# Changing a nanobody's interface with an Asgard MoaD/ThiS family protein

The target is a MoaD/ThiS family protein from the Asgard group, and the binder is a 126-residue nanobody.

Target sequence: MKVTFSFKGSIFGQKEDLEFNFKEQTTVLEAFRLLIQEIPSLKPLIFEGENSLRSDILVMVNQTDVIAMGLLDSPLKEGQEITVLPLAHGGG

Starting nanobody: QVQLQESGGGLVMTGGSLRLSCAVSGRTYNLYFMAWFRQAPGKEREFVSGMKLSDDSTYSADSVKDRFTISRDKTKNTVYLQMNSLKPEDTAVYYCAAAPYFRKGGYTLPSHYRYWGQGTQVTVSS

Residues are numbered sequentially along each chain, not by an antibody numbering scheme. Both the complexes and the outcomes described here are computed predictions, not measurements.

The site centers on a target strand running from L18 to F22, with loop residues on either side and E38 and I39 at the end of a nearby helix. In the nanobody's CDR3, Y101 lies against target L18, F20, E38 and I39, while F102 rests on E19 and pairs with its backbone. P100 touches target E38, and R114 forms a salt bridge with it. R103 and G105 reach the target loop containing Q14 and E16.

In CDR1, Y29 meets target K23, and Y32 covers E19 through N21, hydrogen bonding to E19. K52 of CDR2 forms a salt bridge with E19. Each candidate is built from, and compared with, the best design so far, called the baseline.

## Candidate 1: Y101R and F102N

Changing nanobody Y101 to arginine and F102 to asparagine gives a candidate that ranks far worse. In the baseline, the rings contact target L18, F20, E38 and I39 (Y101) and E19 (F102). With a charged and a polar side chain in their place, no reliable binding pose emerges. Loss of nonpolar packing is a plausible cause, but the two changes cannot be separated. Neither is kept.

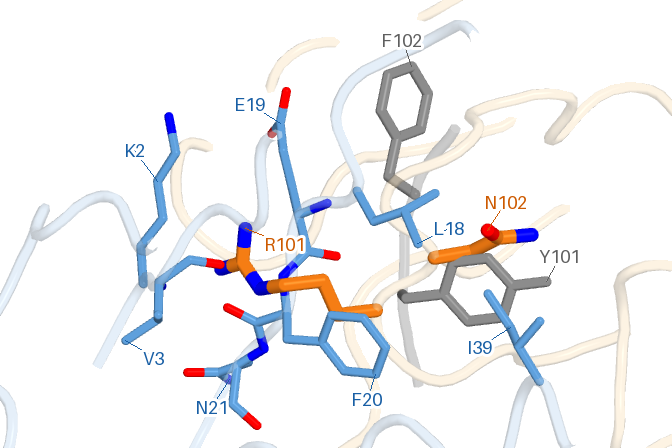
Y101R and F102N, laid onto the baseline pose near target L18, E19, F20 and I39, with old side chains in gray, new ones in orange and target residues in blue. Here and below, any dashes link polar atoms that lie close in one sampled model; only those that persist from model to model count as bonds in the text.

## Candidate 2: Y29F

Y29F, in CDR1, is predicted to bind worse. Removing the hydroxyl leaves the ring against target K23. Elsewhere, nanobody R114 gains a hydrogen bond to the E38 backbone, but target E19 loses its salt bridge with K52 and its packing with F102. The cost may lie in those indirect losses, since the local contact persists. The starting design remains the baseline.

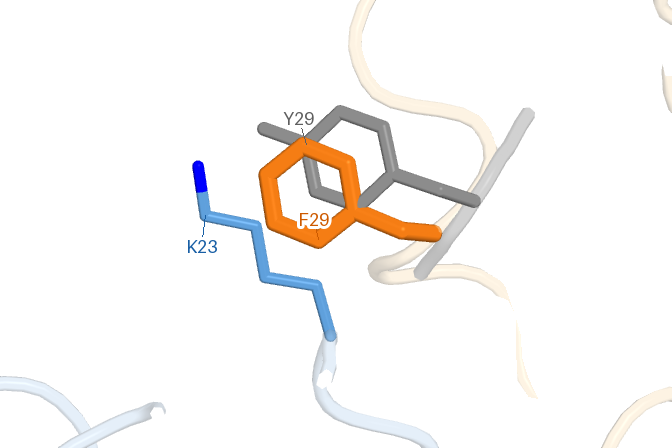
Y29F beside target K23.

## Candidate 3: R114K

R114K, in CDR3, outperforms the baseline in silico. Arginine forms a salt bridge with target E38 and a hydrogen bond to the Q37 backbone, whereas lysine keeps only the salt bridge. This suggests that the positive charge matters more than the additional hydrogen bond, although the contacts do not explain why lysine is preferred. R114K is carried forward.

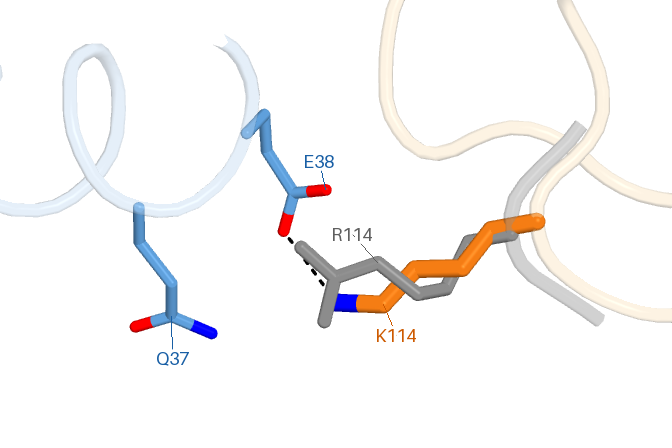
R114K with target Q37 and E38.

## Candidate 4: Y101H and K104Y

Together, the CDR3 changes Y101H and K104Y are predicted to be strongly deleterious. Nanobody K104 only grazes target E16 in the baseline, while Y101 fills the patch around L18, F20 and I39. The candidate cannot be placed on the target with confidence. Histidine, smaller and more polar than tyrosine, may suit that patch poorly, but K104Y could also contribute. Both changes are dropped.

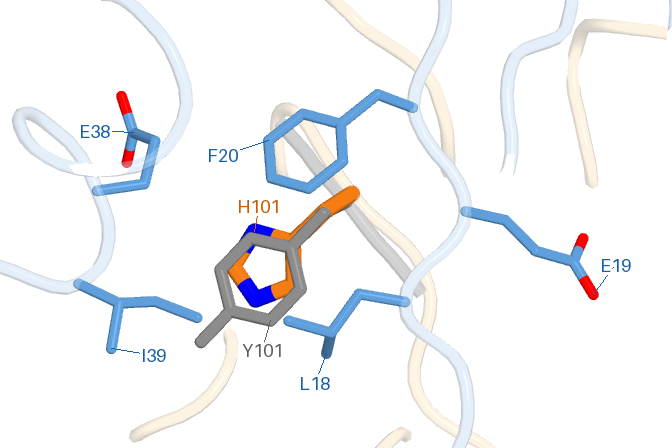
Y101H with target L18, E19, F20, E38 and I39.

## Candidate 5: Y101D

Y101D ranks far worse. The tyrosine's packing against target L18, F20, E38 and I39 gives way to a model with no dependable pose, this time from a single change. Aspartate is short and costly to strip of water, and here it would bring a negative charge close to both nonpolar side chains and acidic E38. That mismatch probably accounts for the result, and the baseline keeps Y101.

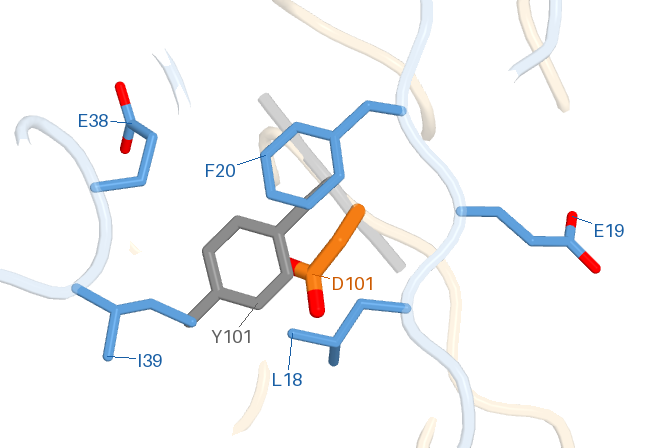
Y101D with target L18, E19, F20, E38 and I39.

## Candidate 6: Y29F and F102L

Combining Y29F in CDR1 with F102L in CDR3 is predicted to be beneficial. Nanobody F29 still lies against target K23. L102 retains the backbone hydrogen bond to E19, a bond that needs no particular side chain, but gives up the ring's packing there.

The surrounding contacts also shift. The backbone of nanobody L31 gains a hydrogen bond to target N21, and K104 pairs backbone to backbone with D17, while G105 loses its bond to E16. K52 leaves its salt bridge with E19 and sits near the like-charged target K2.

The new backbone bonds may seat the nanobody better along the strand. Because Y29F alone ranks worse on the starting design, it is tempting to credit F102L, but that change is not tested alone, and the gain belongs to the pair. Both enter the baseline.

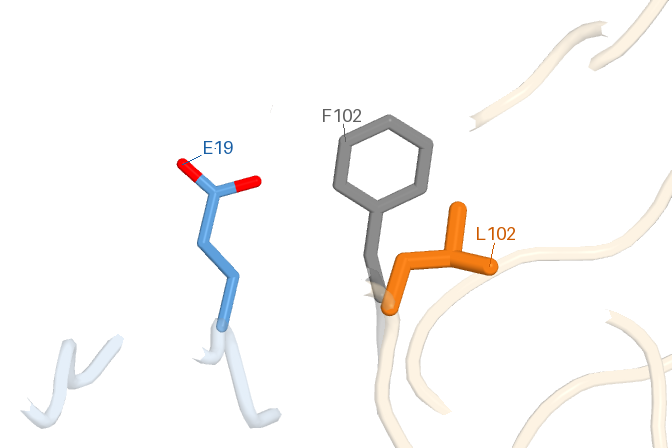
F102L beside target E19.

## Candidate 7: P100A

P100A is expected to hurt binding. Proline and alanine at this CDR3 position both touch target E38, so the contacts offer no explanation. Proline restricts the backbone, and it may help hold the neighboring Y101 in position. P100 stays.

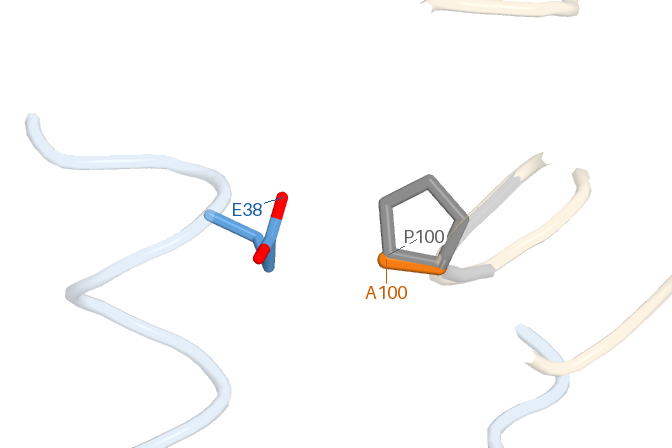
P100A beside target E38.

## Candidate 8: K52R

With K52R in CDR2, the candidate ranks better. Both the old lysine and the new arginine sit close to target K2, a like-charge pairing, and no new contact appears. Arginine spreads its charge over a broader group, which might make that proximity easier to tolerate, but the contacts do not establish a cause. K52R joins the baseline.

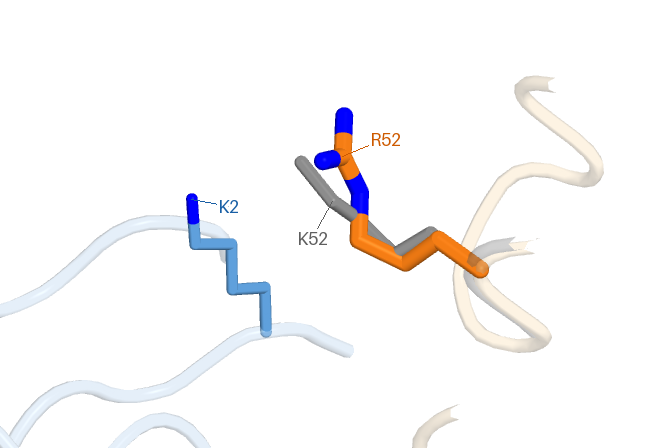
K52R near target K2.

## Candidate 9: Y101D and L102F

The pair Y101D and L102F is predicted to bind far worse. The baseline has Y101 on the target's L18/F20/I39 patch and L102 bonded to the E19 backbone, but the candidate has no trustworthy pose. Y101D alone has the same effect in candidate 5, so it is the likely cause, and restoring the original phenylalanine does not rescue it. Neither change is retained.

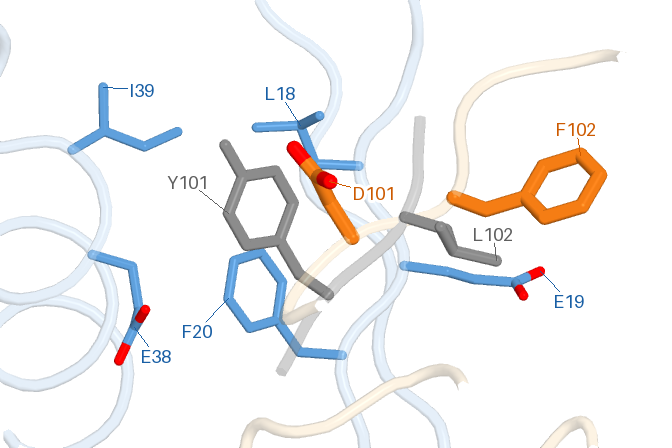
Y101D and L102F with target L18, E19, F20, E38 and I39.

## Candidate 10: S54Q

S54Q, in CDR2, underperforms in silico. Serine touches target K2 and N21. The longer glutamine keeps those contacts, reaches M1 and forms a hydrogen bond with E78. Added contacts therefore do not guarantee a better rank: the cost of ordering and desolvating a flexible polar side chain may outweigh them. The baseline keeps S54.

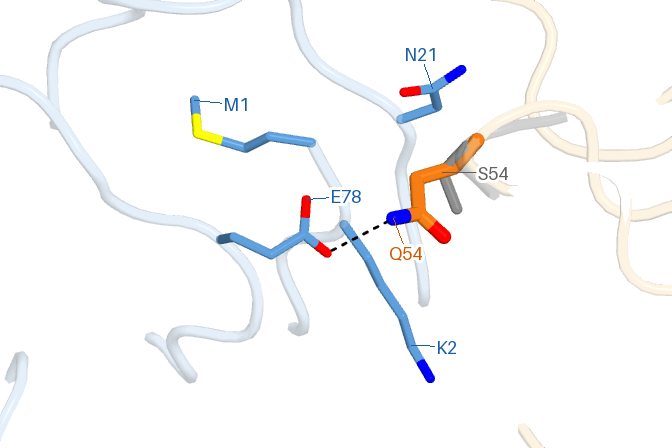
S54Q with target M1, K2, N21 and E78.

## Candidate 11: Y101D

On the current baseline, Y101D is predicted to be highly deleterious. Without the ring against target L18, F20, E38 and I39, the pose again becomes uncertain. The changes accepted since candidate 5 evidently do not compensate, and the aspartate is rejected.

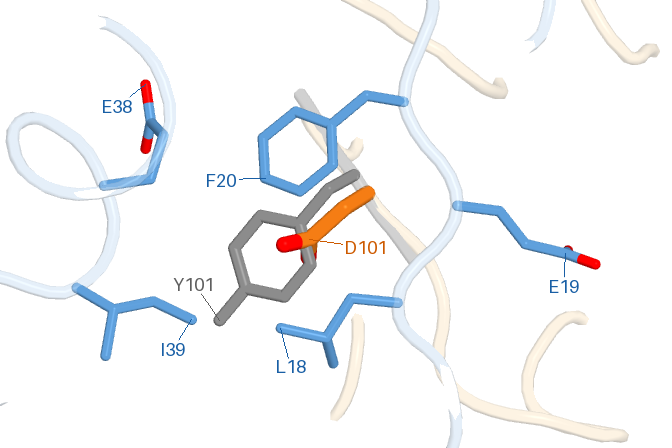
Y101D, laid onto the baseline pose, with target L18, E19, F20, E38 and I39.

## Candidate 12: P100A and Y101D

P100A combined with Y101D ranks far below the baseline. These changes replace neighboring CDR3 residues that both touch target E38, and no convincing complex results. Each is unfavorable alone, and any backbone freedom gained by removing proline appears not to accommodate the aspartate. The baseline is unchanged.

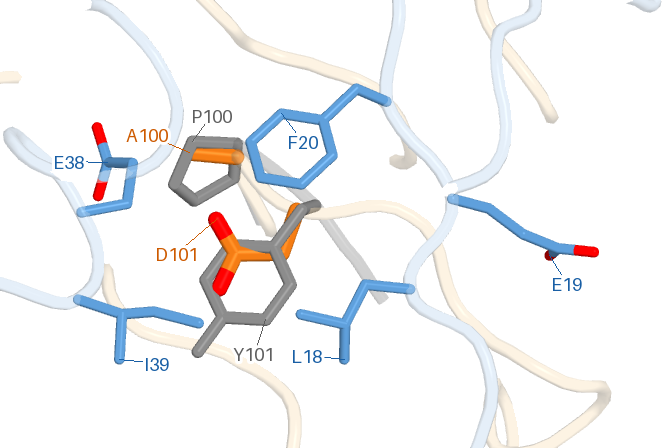
P100A and Y101D, laid onto the baseline pose, with target L18, E19, F20, E38 and I39.

## Candidate 13: L102G

L102G is predicted to bind worse. Glycine preserves the backbone hydrogen bond to target E19, but nanobody K104 loses both its backbone bond and its packing with D17, and R52 moves away from K2. Leucine may help shape CDR3 so that its neighbors meet the target, a role that flexible glycine would fill poorly. L102 is retained.

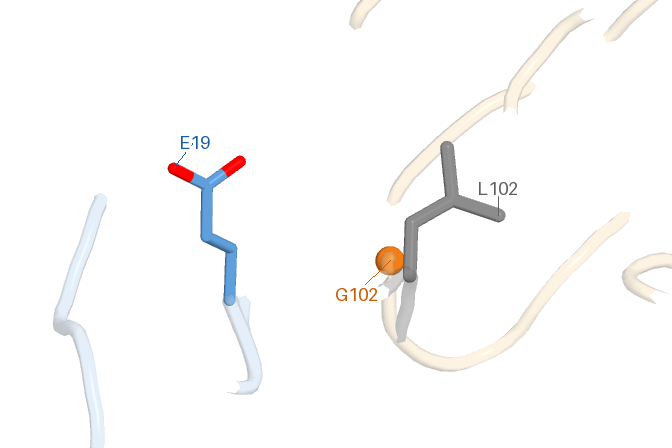
L102G beside target E19.

## Candidate 14: L102Y

L102Y underperforms by a wide margin in silico. Tyrosine keeps the backbone bond to target E19 and adds packing against it. However, nanobody F29 loses contact with K23, and both R52 and S54 withdraw from K2. The larger side chain may shift the nanobody enough to disturb CDR1 and CDR2. Phenylalanine occupies this position in earlier baselines, so a ring as such is not excluded. The change is discarded.

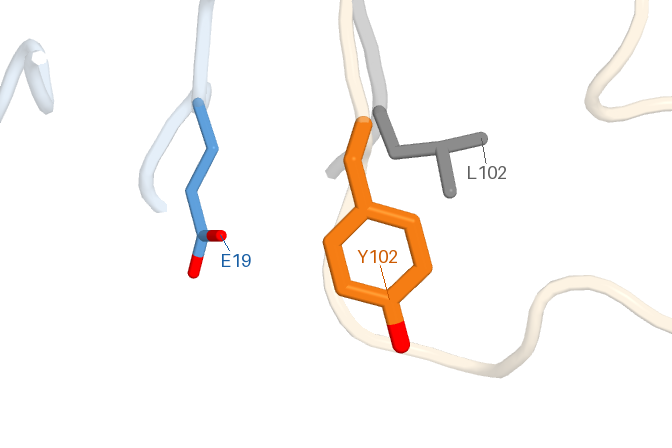
L102Y beside target E19.

## Candidate 15: L102A

For L102A, the prediction is much worse binding. The backbone bond to target E19 survives, but nanobody K104 no longer packs against D17 or E19, and R52 again leaves K2. As with glycine, a small residue may support the loop inadequately, though the contacts do not explain why alanine fares worse than glycine. Leucine stays in the baseline.

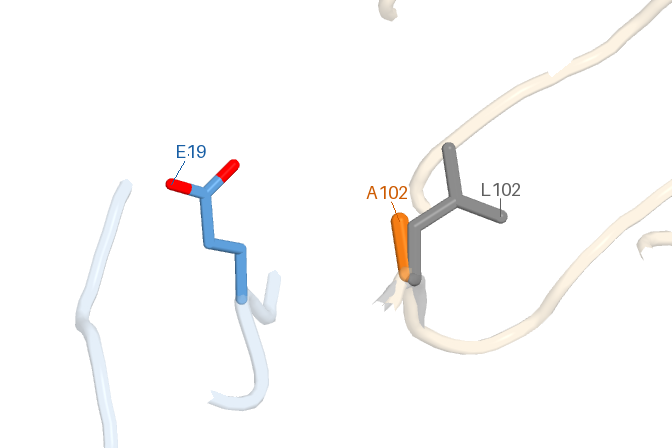
L102A beside target E19.

## Candidate 16: Y32A

Y32A, in CDR1, is predicted to be neutral. Tyrosine hydrogen bonds to target E19 and covers E19, F20 and N21, whereas alanine touches only F20. Contacts between nanobody F29 and target K23, and between K104 and E19, also disappear. Meanwhile, nanobody R52 comes to rest on E19 and forms a salt bridge with it, which may offset those losses. With no clear gain, the baseline keeps Y32.

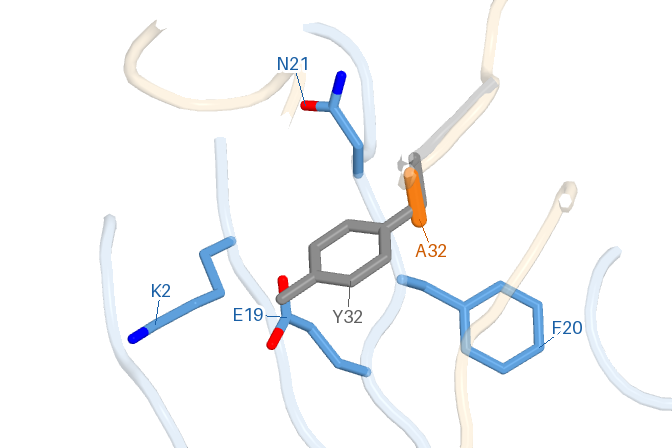
Y32A with target K2, E19, F20 and N21.

## Candidate 17: L31F and Y101A

L31F in CDR1 and Y101A in CDR3 are together expected to hurt binding considerably. F31 retains the backbone hydrogen bond to target N21. A101 still touches L18 and F20 but cannot reach E38 or I39. Nanobody N30 gains contacts with N21 and K23 as F29 loses K23, and R103 gains a hydrogen bond to the E16 backbone. Incomplete filling of the tyrosine's site is a plausible cause, although a contribution from L31F cannot be excluded. Neither change is adopted.

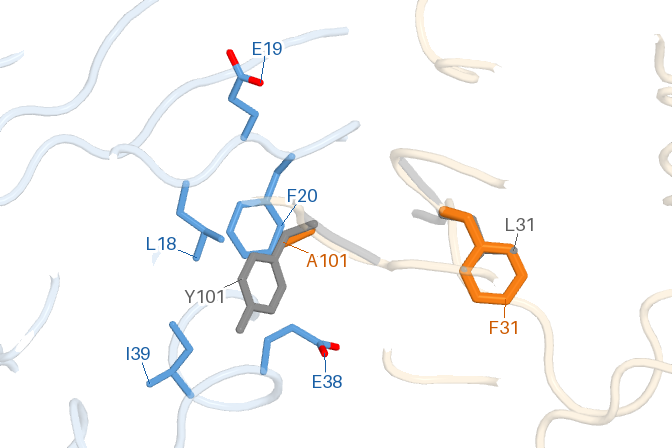
Y101A and L31F, with target L18, E19, F20, E38 and I39.

## Candidate 18: K114E

K114E ranks worse. Lysine's salt bridge with target E38 is replaced by two negative charges close together. Lost attraction and added repulsion are the likely reasons, consistent with the salt bridge that both arginine and lysine form here. The baseline keeps K114.

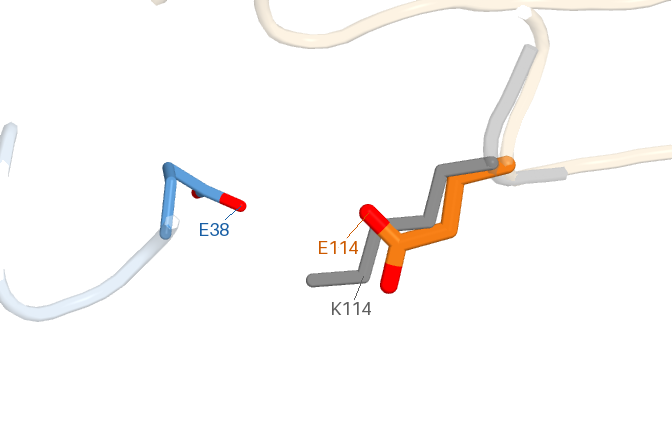
K114E near target E38.

## The final design

The best design is candidate 8, which carries Y29F, K52R, F102L and R114K. It ranks far better than the starting nanobody, and its interface is modeled with confidence.

Final nanobody: QVQLQESGGGLVMTGGSLRLSCAVSGRTFNLYFMAWFRQAPGKEREFVSGMRLSDDSTYSADSVKDRFTISRDKTKNTVYLQMNSLKPEDTAVYYCAAAPYLRKGGYTLPSHYKYWGQGTQVTVSS

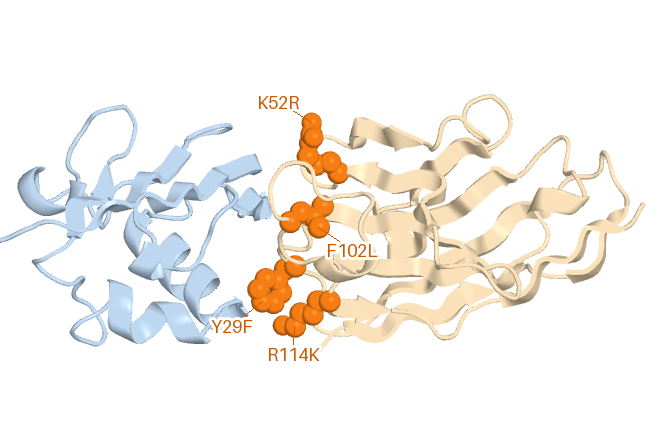
The final complex, with the target in pale blue, the nanobody in pale orange and side chains that differ from the start as orange spheres.

## What this target wants from a binder

The predictions favor a large aromatic side chain at nanobody position 101, covering target L18, F20, E38 and I39. Every candidate that replaces this tyrosine ranks far worse, although only aspartate is tested alone. Proline is preferred over alanine at position 100, and position 114 calls for a positive charge facing target E38, with lysine ahead of arginine.

Along the target strand and its adjoining loop, the favored design uses backbone hydrogen bonds: nanobody L31 to N21, L102 to E19 and K104 to D17. Side chains still matter around these bonds, and leucine at 102 outranks glycine, alanine and tyrosine. R103 contacts target Q14, E16 and L18 but is never varied, so its importance is untested.

In CDR2, the predictions favor arginine over lysine at 52 and serine over glutamine at 54. In CDR1, Y32 can give way to alanine at little predicted cost, and phenylalanine at 29 is supported only in combination with L102. The main things to avoid are an acidic residue at 101 or 114, a very small residue or tyrosine at 102, and any change that gives up the ring at 101.